The target is a blue (type 1) copper domain-containing protein from Hyphomicrobiales. Its site combines tryptophans on strands, a hydrophobic helical patch and loops rich in methionine and lysine.

Target sequence: MQFLRIGLALTTLAVAAPAFADSTVNVKLWDKNGDMNADAKMGLGMPANMSMAMMKIQVDKKVVPAGKVTFDVTNTSKATVHEMIVVPVTDPKKTTLPYISNENRVDEDAAGHLGEVSELDPGKSGSLTLDLKPGFYAVFCNIPDHFMNGMWATIKVQ

Starting minibinder, 93 residues: DRAVSRELLEFMLDNLEENLAGEEDAGLATFSFVYEAMKLAEVVDSPESAERFRAVVERLEARPEFLLNFSPAELEALRAALEEVEREAARRQ

In silico complex, binder last:
Amino acid sequence: MQFLRIGLALTTLAVAAPAFADSTVNVKLWDKNGDMNADAKMGLGMPANMSMAMMKIQVDKKVVPAGKVTFDVTNTSKATVHEMIVVPVTDPKKTTLPYISNENRVDEDAAGHLGEVSELDPGKSGSLTLDLKPGFYAVFCNIPDHFMNGMWATIKVQ
Amino acid sequence: DRAVSRELLEFMLDNLEENLAGEEDAGLATFSFVYEAMKLAEVVDSPESAERFRAVVERLEARPEFLLNFSPAELEALRAALEEVEREAARRQ
């Protein structure tokens, strides 16, 4: 009789372990410059570099379990330097990042910088491993103008 | 150039539509939305792209959780940009 109750208690303890499995997120830092159209001009009055505004961060997983998360980051651009900064997001419906308008970039320290893959030259790769608690996180490129051009993504850790 | 403007327009419209589909991204999507919308207003060149931009604005306005991040001035600027886009598209017909 008591043996069956001990077995049930052990089964309950095993459920907690999967919540902290290690994960890898593959990250592509992309822009149009890789298509050899980088010098294409825009309509009247637009700067010649508007073709470089075609950029994004692509992640292969938007949801990962809490614990060690490894970001394997590749800059697939043929011409432009990119980077990846990681910050926490407290309210995904209202999150703004502290922006330095005269530098055209996010204030990384005020945003709660958790780590980064520093500036990657075209075609280069880097890796970052963080212990992440449940919550939301943003990854972004902080080369001037790139965040406002949409060079960011979000990850949910649960 | 018009071909470049159309490629940028399609890219930015695709990004805006994708960002409005995600709930977890709503704050960051709203954060960049006005910046991208103002750039779109300068490159719209057809009734088709103007209609698509209107659909994006209408989808945003149907999502009250996104509107919480917009000031009244930002919403007015967005609607003024849409009106300019539609005016330019009509002139080019």

Every structure and binding effect described here is computed, not measured.

## Position 12

What does p.Met12Lys do in the binder's first helix?

Predicted affinity increases greatly, and this mutant becomes the current lead. Methionine has no lasting partner, whereas lysine hydrogen-bonds to the backbone of target Met148. That bond probably helps seat the binder, whose Asn15 and Tyr35 also gain contacts.

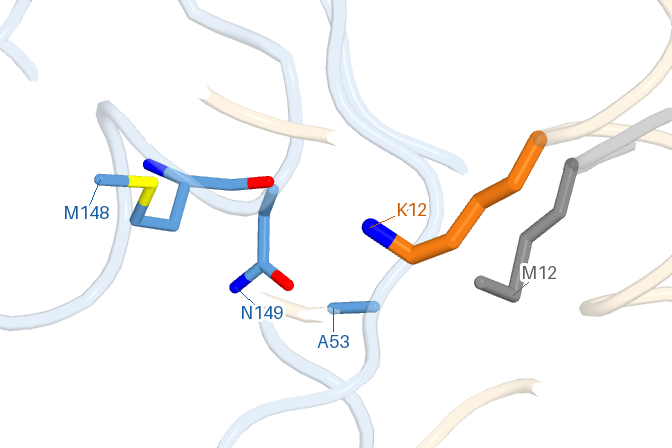
Replacement p.Met12Lys, with the old side chain gray, the new one orange, and target Ala53, Met148 and Asn149 blue. Here and below, any dashes link polar atoms that lie close in one sampled model; the text follows the consensus of the predictions, so the two can differ.

## Positions 4 and 28

How does p.Val4Tyr fare alongside p.Leu28Val?

Predicted affinity is much lower, so neither is kept. In helix 1, tyrosine adds contacts beyond target Leu44. In helix 2, valine gives up leucine's packing on target Thr95, Leu97 and Trp152 for Phe147, and the binder shifts. The shorter side chain may fill this hydrophobic patch poorly, though either replacement could be responsible.

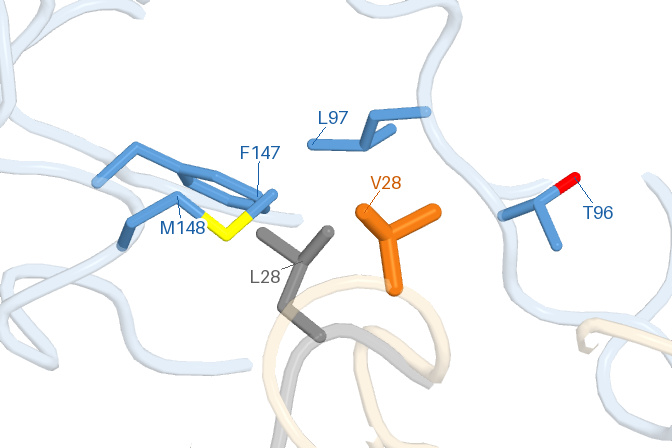
Replacement p.Leu28Val near target Thr96, Leu97, Phe147 and Met148, with the old binder overlaid on the new pose.

## Position 29

What follows from p.Ala29Ser in helix 2?

This mutant is expected to be a far weaker binder and is set aside. Both side chains rest against target Trp152, but a hydroxyl probably suits that aromatic surface less than alanine's methyl group does.

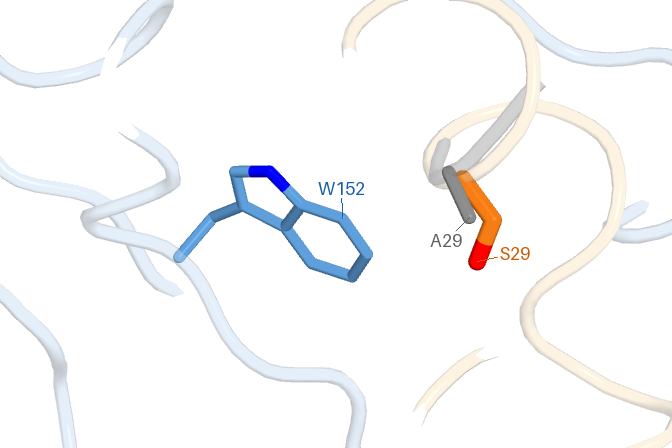
Replacement p.Ala29Ser beside target Trp152.

## Position 40

What happens with p.Leu40Pro, further along helix 2?

Predicted affinity decreases sharply, and leucine stays. Leucine lies against target Met52, while the proline mutant cannot be placed reliably on the target. Proline lacks a backbone amide hydrogen and may distort the helix, besides removing leucine's packing.

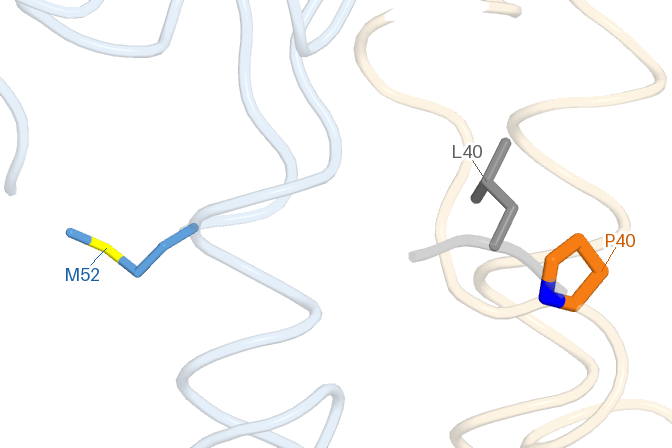
Replacement p.Leu40Pro with target Met52.

## Positions 31 and 66

What comes of pairing p.Phe31Gln with p.Phe66Tyr?

Predicted affinity is higher, and both join the current lead. In helix 2, glutamine packs less widely than phenylalanine but still meets target Thr96 and Phe147, and it hydrogen-bonds to the target's Leu97 backbone. Position 66, in helix 4, only grazes target Lys93 either way. The new bond may help, but the replacements are not tested separately.

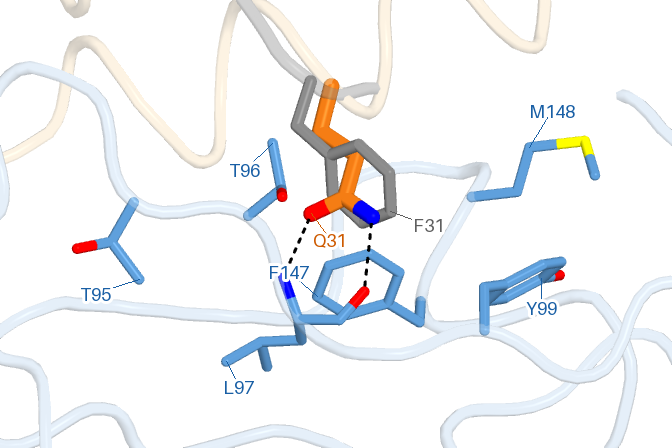
Replacement p.Phe31Gln among target Thr96, Leu97, Tyr99, Phe147 and Met148.

## Positions 25 and 39

How does helix 2 respond to p.Asp25Leu with p.Lys39His?

A much weaker binder is expected, so the current lead stands. Leucine forfeits aspartate's salt bridge to target Lys62 and hydrogen bonding to target Thr154. Histidine meets target Met46 instead of Ser51 and Met52, and the binder moves. Lost polar anchoring is a plausible cause, at either position or both.

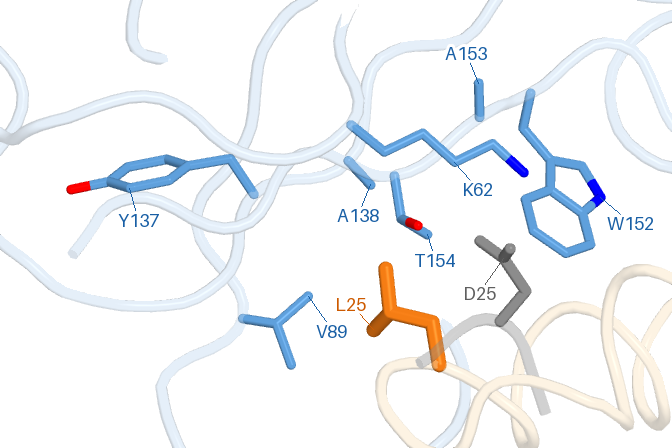
Replacement p.Asp25Leu near target Lys62, Trp152 and Thr154.

## Position 11

What is the effect of p.Phe11Arg in helix 1?

Predicted affinity is far lower, and phenylalanine is retained. Its ring nestles against target Trp30, Met54, Met55 and Lys56. Arginine keeps only the Met54 packing and brings positive charge near target Lys32, probably adding repulsion to a poorer fit.

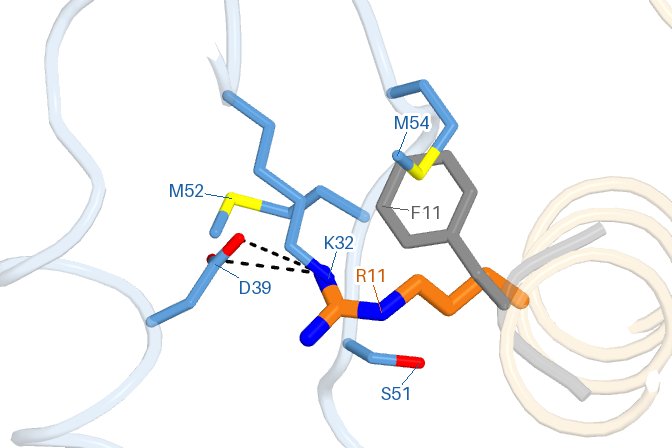
Replacement p.Phe11Arg near target Lys32 and Met54, with the old binder overlaid on the new pose.

## Position 36

What about p.Glu36Ile in helix 2?

Predicted affinity decreases greatly, so the replacement is dropped. Glutamate leans on target Met148, whereas isoleucine finds no stable contact. The binder's Ser32 also loses hydrogen bonds to target Phe147 and Trp152, suggesting that the branched side chain unsettles this stretch.

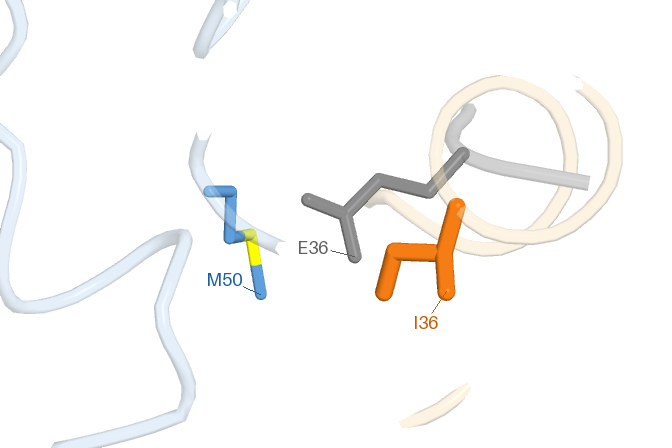
Replacement p.Glu36Ile near target Met50, with the old binder overlaid on the new pose.

## Position 40 again

How does p.Leu40Ile compare with the current lead?

It is expected to be a much weaker binder and is not kept. Isoleucine matches leucine in size yet loses the contact with target Met52. It branches closer to the backbone, so shape seems to matter here beyond hydrophobicity.

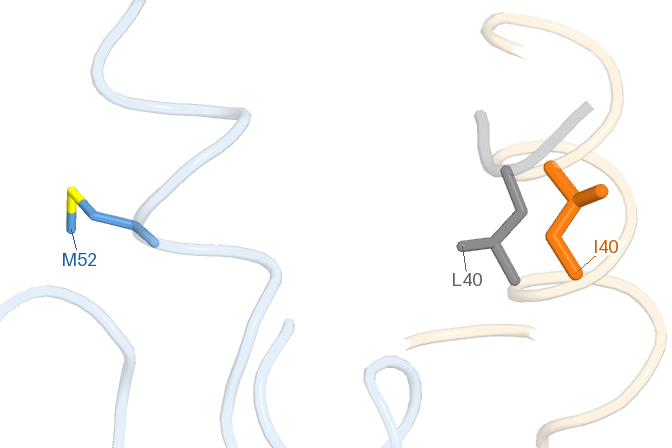
Replacement p.Leu40Ile with target Met52.

## Positions 11 and 35

What do p.Phe11Ile and p.Tyr35Val do together?

Predicted affinity is much lower, and both aromatics stay. Of phenylalanine's target partners, isoleucine reaches only Met54. Valine, in helix 2, still touches target Tyr99 and Met148 as tyrosine does. Reduced packing at position 11 would fit the arginine result, but valine may contribute too.

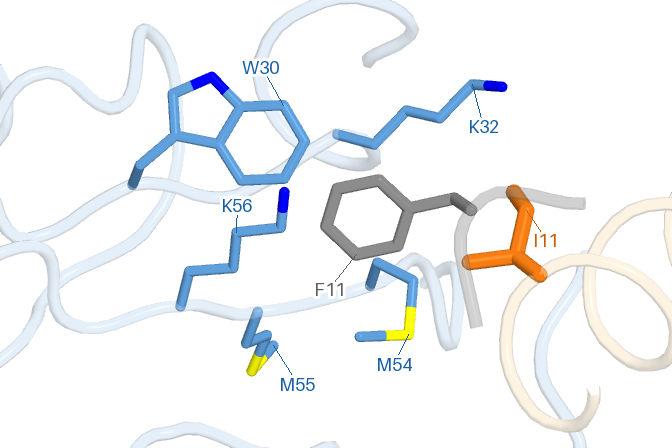
Replacement p.Phe11Ile with target Trp30, Lys32, Met54, Met55 and Lys56.

## Positions 15 and 49

What results from p.Asn15Gln plus p.Ser49Thr?

Predicted affinity decreases, leaving the current lead unchanged. In helix 1, the longer amide trades a hydrogen bond to target Lys56 for one to the target's Met55 backbone. Position 49, in helix 3, has no persistent target contact with either residue. The trade may be unfavorable, though it is not isolated.

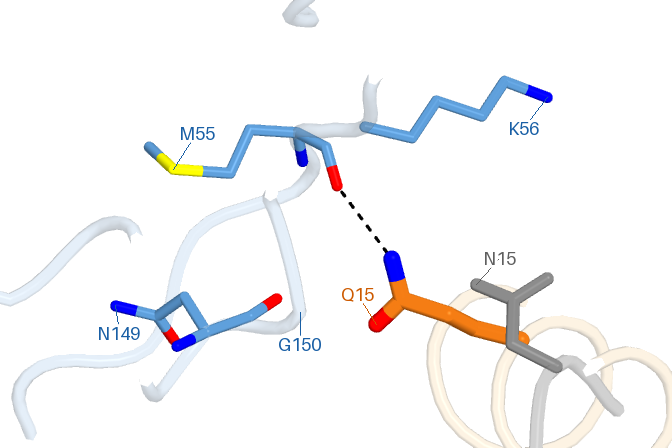
Replacement p.Asn15Gln near target Met55, Lys56, Asn149 and Gly150.

## Position 35

What does p.Tyr35Ile do on its own?

A far weaker binder is expected, so tyrosine remains. Its ring lies against target Tyr99 and Met148, and isoleucine holds neither steadily. A broad aromatic side chain probably covers this surface better than a short, branched one.

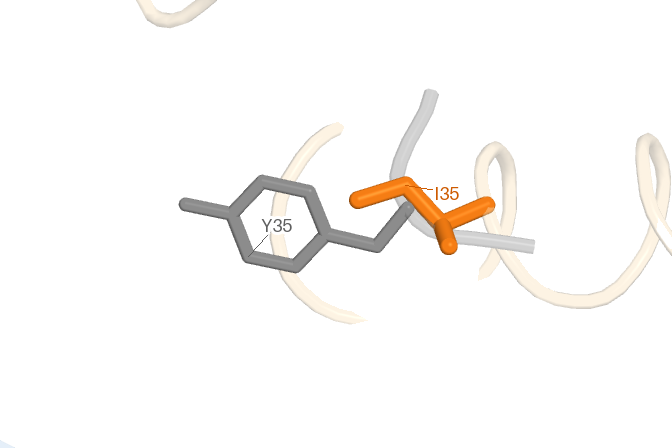
Replacement p.Tyr35Ile, with the old binder overlaid on the new pose and no target residue near enough to draw.

## Position 68

How does p.Leu68Glu fare in helix 4?

Predicted affinity increases, making this mutant the current lead. Leucine merely brushes target Lys94, while glutamate packs against it and forms a salt bridge. The complementary charge probably explains the gain.

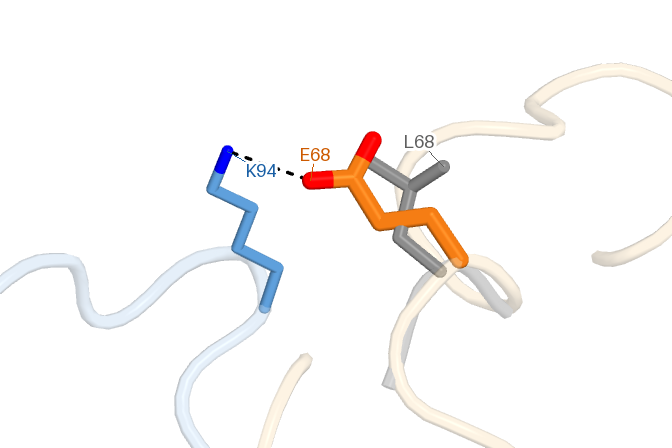
Replacement p.Leu68Glu beside target Lys94.

## Positions 27 and 28

What happens when p.Gly27Ala accompanies p.Leu28Ile in helix 2?

Predicted affinity is lower, and neither is carried forward. Glycine makes backbone hydrogen bonds with target Pro92 and Lys93; alanine adds packing on that loop but loses the Lys93 bond. Isoleucine keeps leucine's target partners, Leu97, Phe147 and Trp152. Crowding by the added methyl or altered branching could be responsible.

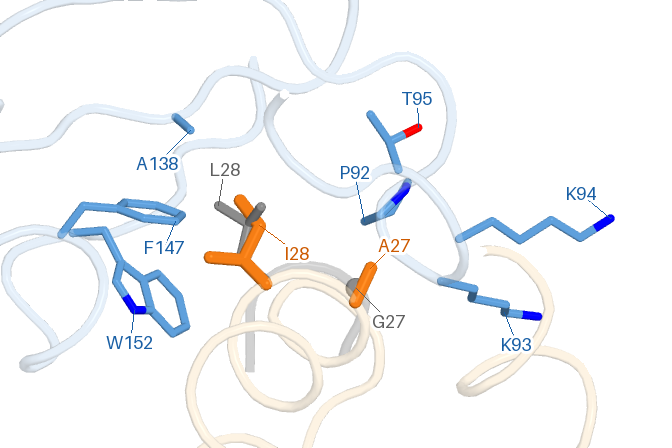
Replacements p.Gly27Ala and p.Leu28Ile near target Pro92, Lys93, Phe147 and Trp152.

## Position 7

What does p.Glu7Ile change in helix 1?

The mutant is expected to be a weaker binder, so glutamate stays. Isoleucine keeps contact with target Met54 and adds target Leu44, but this apparently does not repay the lost salt bridge to target Lys32.

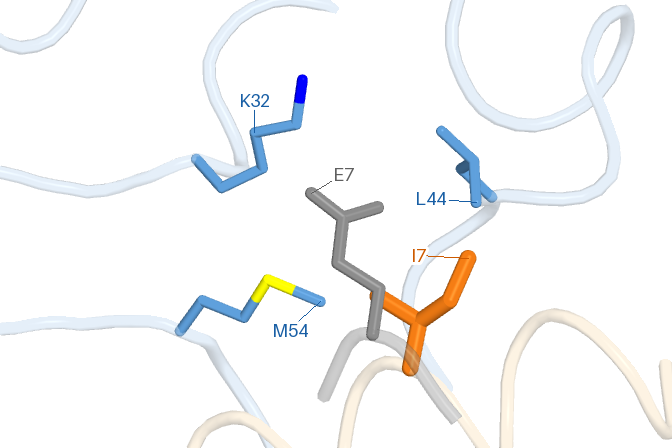
Replacement p.Glu7Ile with target Lys32, Leu44 and Met54.

## The resulting design

The best design overall carries p.Met12Lys, p.Phe31Gln, p.Phe66Tyr and p.Leu68Glu, and its predicted affinity is far higher than that of the starting binder.

Its sequence: DRAVSRELLEFKLDNLEENLAGEEDAGLATQSFVYEAMKLAEVVDSPESAERFRAVVERLEARPEYLENFSPAELEALRAALEEVEREAARRQ

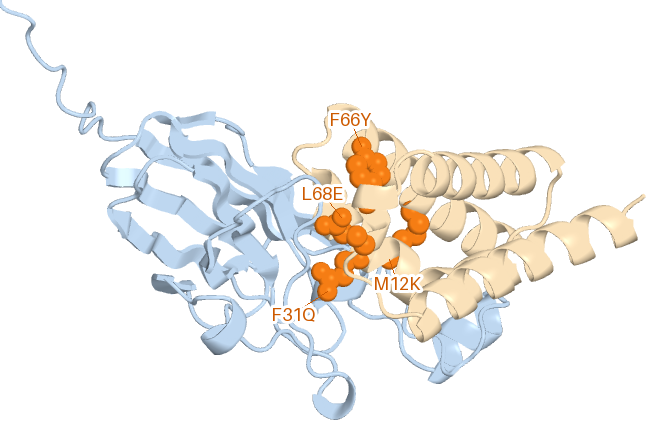
The whole final complex, with the target pale blue, the binder pale orange and side chains that differ from the start as orange spheres.

What does this target want from a binder?

The predictions favor closely fitted nonpolar side chains: aromatic Phe11 against target Trp30 and Met54, aromatic Tyr35 against target Tyr99 and Met148, small Ala29 on target Trp152, and Leu40 on target Met52. Around these, they favor Lys12 donating hydrogen bonds to the target backbone, acidic Glu7 and Glu68 facing target Lys32 and Lys94, and glutamate over isoleucine at position 36. Paired replacements give less certain support to the binder's hydrogen-bonding Asn15, Asp25, Gln31 and Lys39, and to its Gly27 and Leu28.

The predictions disfavor proline within helix 2, a hydroxyl at position 29, positive charge at position 11, and trading salt bridges for hydrophobic side chains. They also argue against isoleucine or valine where a binder leucine or aromatic ring already fits the target.